# Substitutions in an antibody Fv against KhpA

An arginine on a helix of the RNA-binding protein KhpA, from Candidatus Chisholmbacteria, meets an aromatic ring and acidic side chains from the starting antibody's light chain. The heavy chain covers a nearby patch rich in hydrophobic residues.

Target sequence: MNQLLLDIVSKIVDHPEEVSVEEIVDEQGSSTLRLKVHQEDIGRVIGKEGKIITALRTLMRLAAMKQGKRVRVDLVEPPAASHQAPSQVEPPQAEETP

Starting Fv: VH: DVQLQESGPSLVKPSQTLSLTCSVTGDPRRHFIWSWIRKFPGNRLEYMGFVLSRDNRYYNPSLKSRISITRDTSKNQYYLDLNSVTTEDTATYYCANYWLRYWGQGTLVTVSA VL: DIVLTQSPATLSVTPGNSVSLSCRASQSVFDDLHWYQQKSHESPRLLIKYADLRMSGIPSRFSGSGSGTDFTLSINSVETEDFGMYFCQQSDERPLTFGGGTKLEIK

Folding the sequences together gives this model.
């Protein structure tokens, strides 16, 4: 499960070296796959209208079901105090209007 | 830590546009994906949408042609515009991050003639 | 839209006793069910994500269980600070939806 998610995400992001998946298994045998990506790749993993992250969750759920397992994908929130690294600043943009 | 604060008018007349601002402080160089949520009288919560970038937004279909969520990253401000409001849009409006972990304190907007 | 039905609407409890709050989904949301607490005049606070994963800093007296359509938030030995509203929220399908809430109040 971990390697499948890692492989898919690594092929769609700009910083594949920053992709990691940590599996946490509870007492009932359910797995949480903690997906970490580079800050600049979070939007790509979420996708337009959230469609990419939804597709990832569906695929992983289906693959786990074939093994008789339950899995969930948790896109990890960037740490709030990661200020020792360069700040997570978007490039300057023109003011947006609908 | 990140701090979010909603601001804007507390009273809006029917058919007008409700406009709110979310100001983000505490880590001004950190960007989260920002959401708007509202709580109606009677404690019903509704997820309104999020903005990540100019080309990456999501709006609840129930609001689709009336809602706009925009941002000004130079000011660390995020905006909600809701057009053509009615009394049914009376609610407390919250901004929050994408994961719905960090929330503003909320601002009550009353729509009344 | 996925409808989440919370019951009971109001729960009166003496501090020290334990309670369970129910959330039922109109269709399977698998484990994509989250719990929030909202005290009077405060913002919602995320307690539990993915049905049973307690957030950092949340007391161990809070626990979640369930999958599919039936979910439970349990509070062992309720403390006075626990009184307020509790909401469930699903993230299986967009739009994200919330339950109608359960008010936990002092008996």
């Amino acid at each position: 499960m971990n390697q499948l998610l890692l492989d898919i995400v690594s092929k769609i992001v700009d910083h594949p070296e920053e992709v990691s998946v940590e599996e946490i298994v509870d007492e009932q045998g359910s797995s949480t796959l903690r997906l970490k990506v580079h800050q600049e790749d979070i939007g790509r993993v979420i996708g337009k209208e959230g469609k990419i992250i939804t597709a990832l969750r569906t695929l992983m759920r289906l693959a786990a079901m074939k093994q008789g397992k339950r899995v969930r994908v948790d896109l990890v929130e960037p740490p709030a105090a990661s200020h020792q690294a360069p700040s997570q600043v978007e490039p300057p943009q023109a003011e947006e209007t609908p | 830590d990140v701090q979010l604060q909603e601001s804007g008018p507390s009273l809006v007349k029917p058919s007008q546009t409700l406009s709110l601002t979310c100001s983000v402080t505490g880590d001004p160089r950190r960007h989260f994906i920002w959401s708007w949520i509202r709580k109606f009288p009677g404690n019903r919560l509704e997820y309104m949408g999020f903005v990540l970038s100019r080309d990456n937004r999501y709006y609840n279909p129930s609001l689709k042609s009336r809602i706009s969520i925009t941002r000004d990253t130079s000011k660390n401000q995020y905006y909600l515009d809701l057009n053509s409001v009615t009394t049914e849009d009376t609610a407390t409006y919250y901004c929050a991050n994408y994961w719905l972990r960090y929330w503003g304190q909320g601002t009550l907007v009353t729509v009344s003639a | 839209d996925i409808v989440l039905t919370q019951s009971p609407a109001t729960l009166s409890v003496t501090p020290g006793n334990s309670v369970s709050l129910s959330c039922r989904a109109s269709q399977s949301v698998f484990d994509d069910l989250h719990w929030y607490q909202q005290k009077s005049h405060e913002s919602p606070r995320l307690l539990i994500k993915y049905a049973d994963l307690r957030m950092s800093g949340i007391p161990s007296r809070f626990s979640g269980s369930g999958s599919g359509t039936d979910f439970t938030l349990s509070i062992n030995s309720v403390e006075t600070e626990d009184f307020g509203m509790y909401f469930c929220q699903q993230s299986d399908e967009r739009p994200l939806t919330f339950g109608g809430g359960t008010k936990l109040e002092i008996k």

Every structure and outcome here comes from computer prediction, with nothing measured at the bench. Numbering runs sequentially along each chain. Residues marked heavy or light belong to the antibody, and all others to the target. Each design is built on, and compared with, the best so far, called the parent.

## Heavy S to P at position 53, light D to N at position 92

Heavy S53, in CDR-H2, has no stable target contact, while light D92, in CDR-L3, forms a salt bridge with the helical arginine R61. Predicted affinity following these substitutions turns out higher, and this design becomes the parent.

The pose shifts, light N92 hydrogen-bonds to R61, and heavy L52 gains contact with I46. Heavy P53 stays off the target but may stiffen its loop. Either substitution could be responsible.

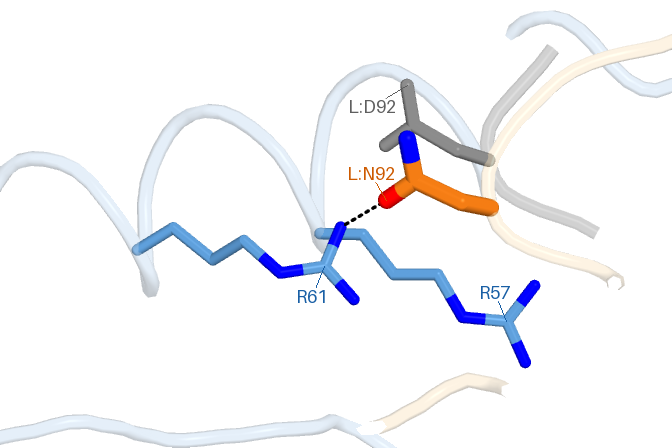
Light D to N at position 92 near R57 and R61, with the old side chain gray, the new one orange and target residues blue. Here and below, any dashes link polar atoms that lie close in one sampled model; the text follows the consensus of the predictions, so the two can differ.

## Heavy Y to F at position 102, light D to R at position 32

Heavy Y102, in CDR-H3, grazes E77 and Q88. Light D32, in CDR-L1, pairs with R61. This variant is predicted to be a far weaker binder than the parent.

No reliable pose emerges. Placing a positive charge opposite R61 is the likelier culprit, though the lost tyrosine hydroxyl may contribute.

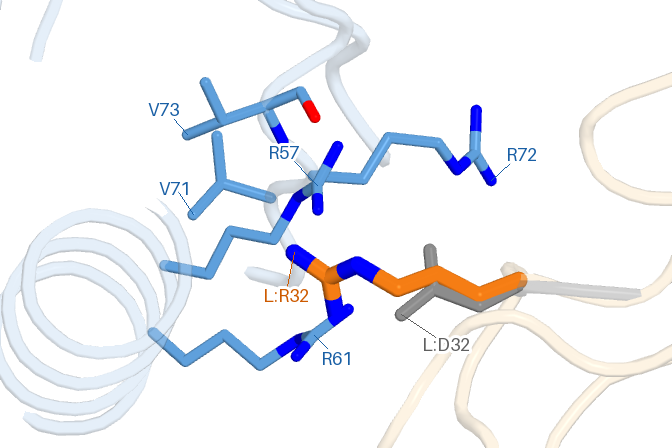
Light D to R at position 32, laid onto the parent's pose, with R57, R61 and R72.

## Heavy I to V at position 33

Heavy I33, in CDR-H1, rests against I42. Shortening it leaves the computed affinity essentially unaltered, so the parent stays.

Heavy V33 touches I46 instead, and heavy F50 meets E49. One hydrophobic contact apparently stands in for another.

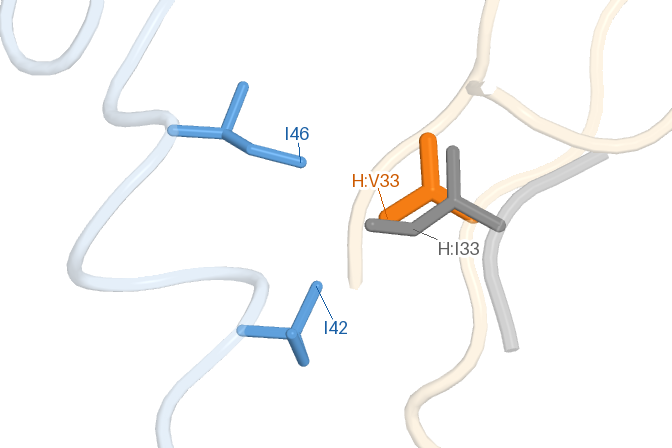
Heavy I to V at position 33, with I42 and I46.

## Light R to Q at position 94

Light R94, in CDR-L3, lies against G50 in a target loop. For this substitution, the model expects binding to rise, and the glutamine is carried forward.

In a shifted pose, light Q94 only brushes E49, while heavy F50 settles against it. Shedding a positive charge near K48 and K51 may help, since the glutamine itself adds little contact.

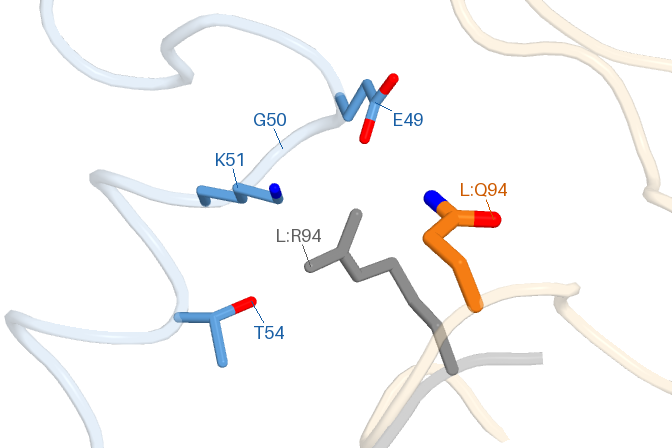
Light R to Q at position 94, with E49, G50, K51 and T54.

## Heavy W to F at position 99, light D to L at position 32

Heavy W99, in CDR-H3, nestles among I42, L75, E77 and P78 and hydrogen-bonds to the L75 backbone. Light D32 bridges to R61. Modelled affinity comes out lower, and both substitutions are dropped.

The pose moves. Heavy F99, smaller and lacking the indole NH, keeps only its packing with L75 and E77. Light L32 leans on R57 and cannot form the salt bridge. Either loss could explain the decline.

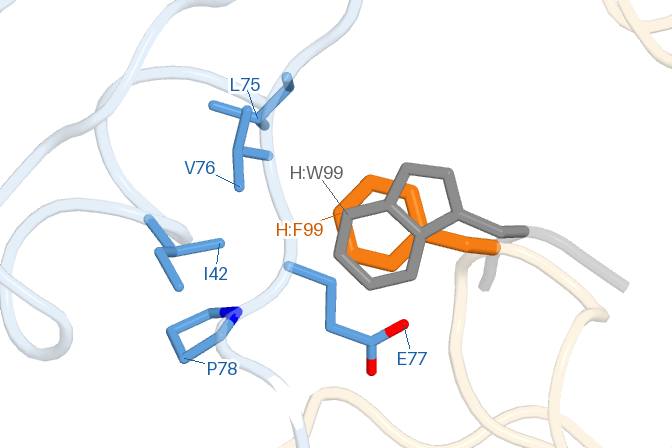
Heavy W to F at position 99, with I42, L75, E77 and P78.

## Heavy R to W at position 29, light F to Q at position 30

Heavy R29, in CDR-H1, has no lasting target contact. Light F30, in CDR-L1, lies against R61. The variant is a weaker predicted binder than the parent.

The pose changes, heavy W29 spreads along E77 through A80, and light Q30 touches and hydrogen-bonds to R61. These added contacts do not explain the result, but an aromatic ring may suit arginine better than an amide does.

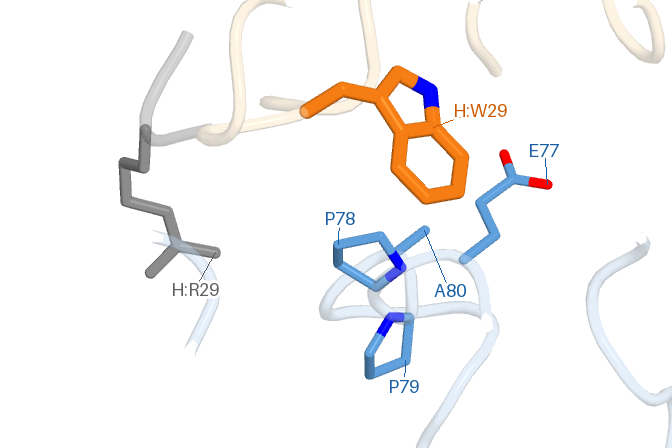
Heavy R to W at position 29, with the parent laid onto the new pose, beside E77, P78, P79 and A80.

## Heavy W to N at position 99, light Y to K at position 50

Heavy W99 occupies its site by L75. Light Y50, in CDR-L2, covers the strand residues R72 and D74, hydrogen-bonding to R57 and, through a backbone contact, to R72. Together, the substitutions sharply decrease predicted affinity.

The model cannot place this variant with confidence. Both rings are gone and a lysine is introduced among arginines, so lost packing and repulsion are each plausible.

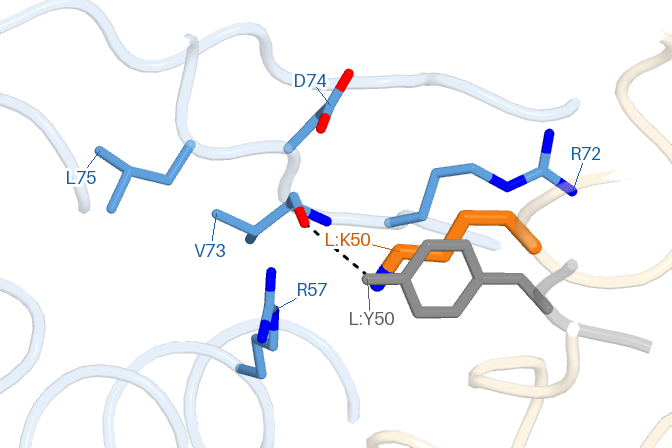
Light Y to K at position 50, with R57, R72 and D74.

## Light D to E at position 52, light L to K at position 53

In CDR-L2, light D52 pairs with R72 while sitting near the like-charged D26. Light L53 skims T32 and R72. Here the model expects binding to fall, so the parent is kept.

Light E52 has the same charged neighbours, but light K53 approaches R34, and light Y50 loses its backbone hydrogen bond with R72. The repulsion and the lost bond may both cost something.

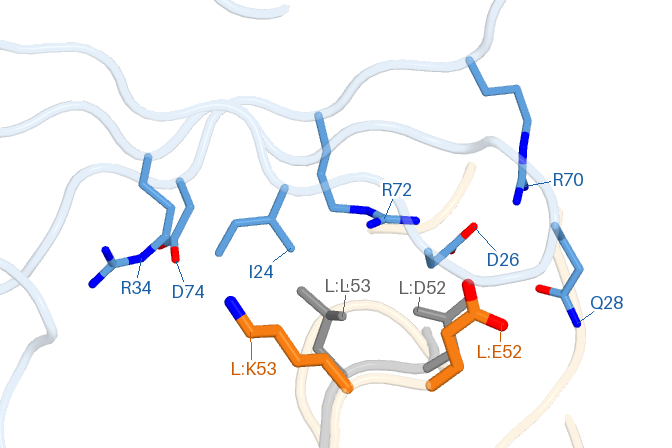
Light D to E at position 52 and L to K at position 53, with D26, R34 and R72.

## Heavy R to K at position 29, light L to F at position 53

Heavy R29 has no persistent partner, and light L53 only fringes T32 and R72. Computed affinity for this pair turns out lower.

In an altered pose, heavy K29 just reaches Q39 and light F53 finds no stable contact. The backbone bond between light Y50 and R72 disappears again, hinting that replacing light L53 unsettles this loop.

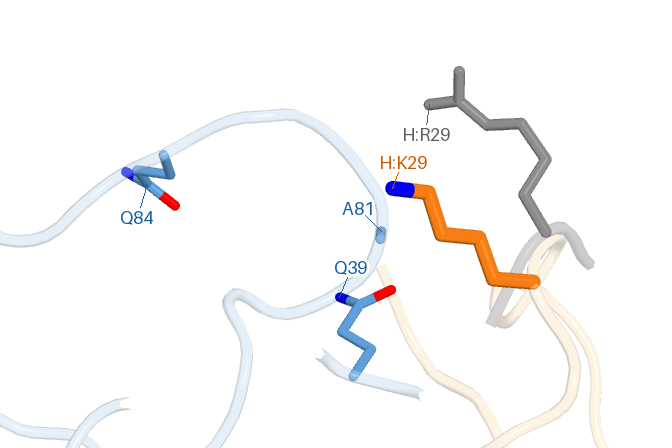
Heavy R to K at position 29, with Q39, A81 and Q84.

## Heavy N to D at position 56, light D to E at position 31

Heavy N56, in CDR-H2, glances off K48. Light D31, in CDR-L1, forms salt bridges with R70 and R72. This variant is predicted to bind more strongly and becomes the parent.

Heavy D56 sits against K48, while light E31 keeps the R70 bridge and lies along R72. Elsewhere, heavy R54 pairs with D14, heavy P28 meets A81, and light K49 no longer crowds R34. Better charge matching is a plausible reason, though neither substitution is tested alone.

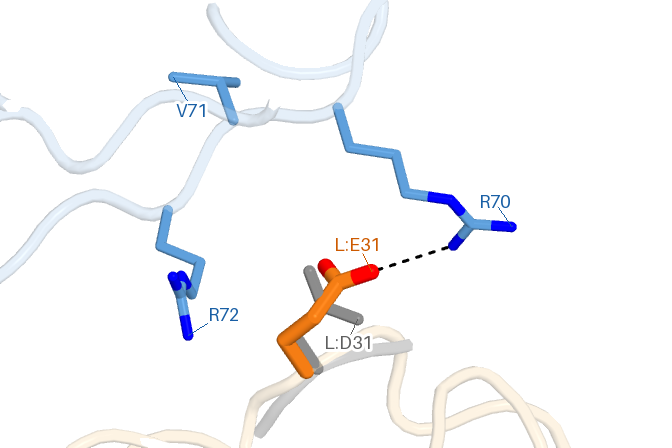
Light D to E at position 31, with R70, V71 and R72.

## Light D to L at position 32

Light D32 still pairs with R61. On its own, the leucine substitution decreases modelled affinity and is discarded.

The pose shifts and light L32 rests on R57. Light Y50 gains a hydrogen bond to D74, while heavy P28 leaves A81. Nonpolar contact seems a poor replacement for this salt bridge, which may also account for the earlier decline with heavy F99.

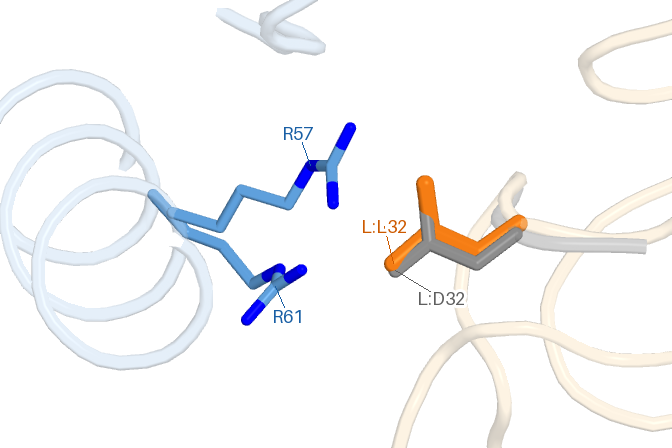
Light D to L at position 32, with R57 and R61.

## Heavy P to S at position 28, heavy R to I at position 29

In this parent, heavy P28 touches A81 and heavy R29 touches Q39. The model expects binding to fall, and neither substitution is retained.

The pose moves, both new residues lack stable contacts, and heavy Y102 comes off E77. CDR-H1 may be losing its hold on the site's edge.

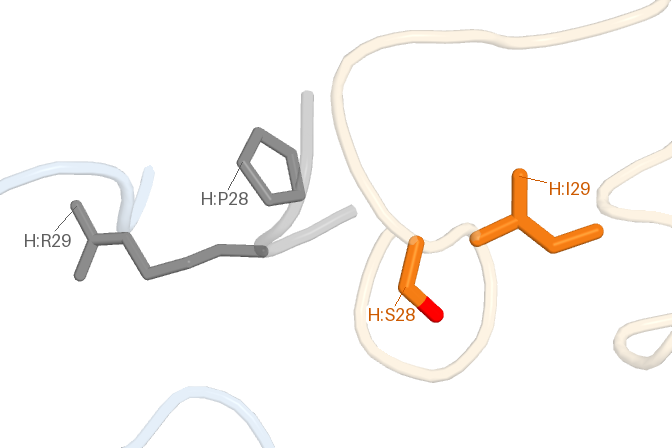
Heavy P to S at position 28 and R to I at position 29, with the parent laid onto the new pose and no target residue close enough to draw.

## Heavy P to S at position 28

This design changes only heavy P28, which contacts A81. Predicted affinity is about unchanged, so the parent stays.

Heavy S28 grazes A81, the pose shifts, and heavy Y102 again leaves E77. Since this is tolerated, the preceding decline probably comes from replacing heavy R29, alone or in combination.

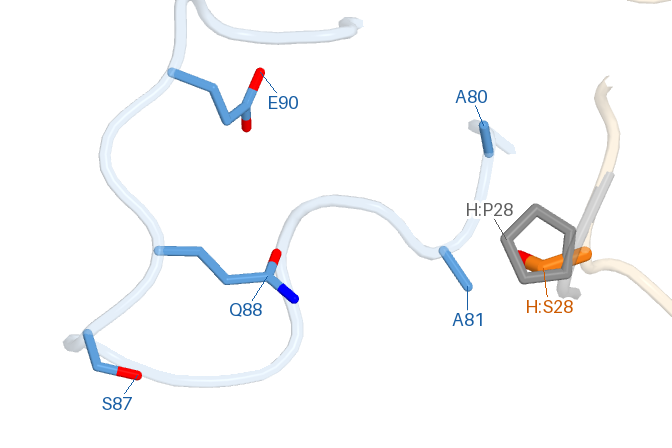
Heavy P to S at position 28, with A80, A81 and Q88.

## Light D to L at position 32, light N to E at position 92

Light D32 bridges to R61, while light N92 now only skirts T54 and R61. The variant is a weaker binder than the parent in the prediction.

Light L32 again lies on R57, and light E92 takes up a salt bridge with R61. The pose shifts and heavy W99 loses V76. An acid at light 92 apparently cannot stand in for light D32.

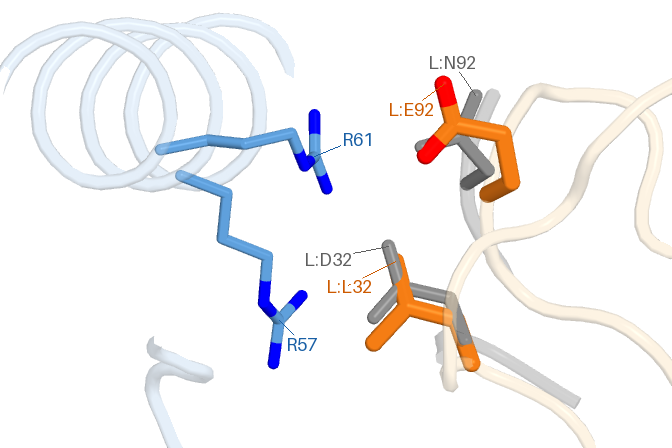
Light D to L at position 32 and N to E at position 92, with R57 and R61.

## Heavy F to N at position 32, light N to E at position 92

Heavy F32, in CDR-H1, has no regular target contact, and light N92 is marginal to T54 and R61. These substitutions do not appreciably alter predicted affinity, and the parent stands.

Heavy N32 remains unengaged, while light E92 pairs with R61. With light D32 present, another acid seems to add little, unless the heavy substitution masks a gain.

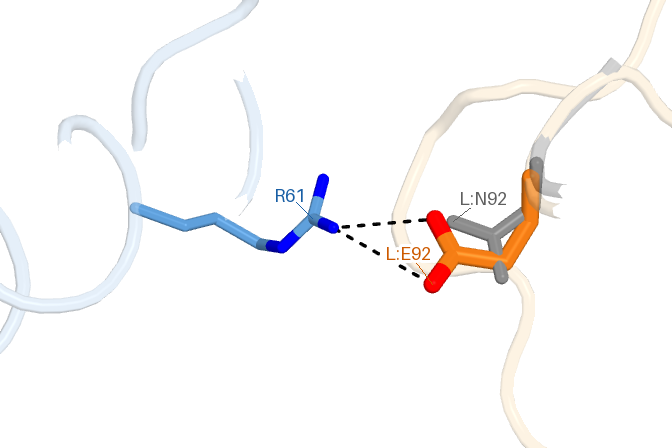
Light N to E at position 92, with R61.

## The best design

The best design carries heavy P53 and D56 with light E31, N92 and Q94. It is predicted to bind far better than the starting Fv, and its modelled interface is moderately confident.

Final Fv: VH: DVQLQESGPSLVKPSQTLSLTCSVTGDPRRHFIWSWIRKFPGNRLEYMGFVLPRDDRYYNPSLKSRISITRDTSKNQYYLDLNSVTTEDTATYYCANYWLRYWGQGTLVTVSA VL: DIVLTQSPATLSVTPGNSVSLSCRASQSVFEDLHWYQQKSHESPRLLIKYADLRMSGIPSRFSGSGSGTDFTLSINSVETEDFGMYFCQQSNEQPLTFGGGTKLEIK

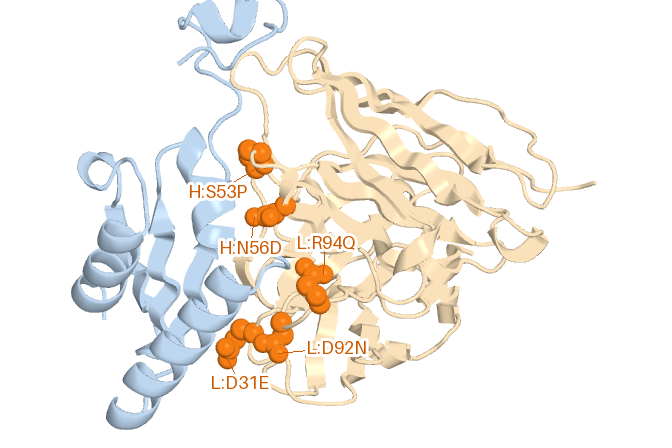
The final complex, with the target pale blue, the antibody pale orange and side chains that differ from the start as orange spheres.

## What KhpA wants from a binder

The predictions favor acids facing the target's arginines. The clearest case is light D32 opposite R61, with light E31 at R70 and light D52 at R72 extending the pattern. Neutral amides serve at light 92 and 94, and an aspartate at heavy 56 sits well against K48.

They also favor keeping the aromatic rings of heavy W99 by L75, light Y50 over R72 and D74, and light F30 against R61, along with heavy R29 and light L53, although these are only ever replaced in pairs of substitutions. Heavy 33 accepts isoleucine or valine, and heavy 28 proline or serine.

The predictions argue against leucine at light 32 and, less directly, against positive charges at light 32, 50 and 53, where the target already presents arginines.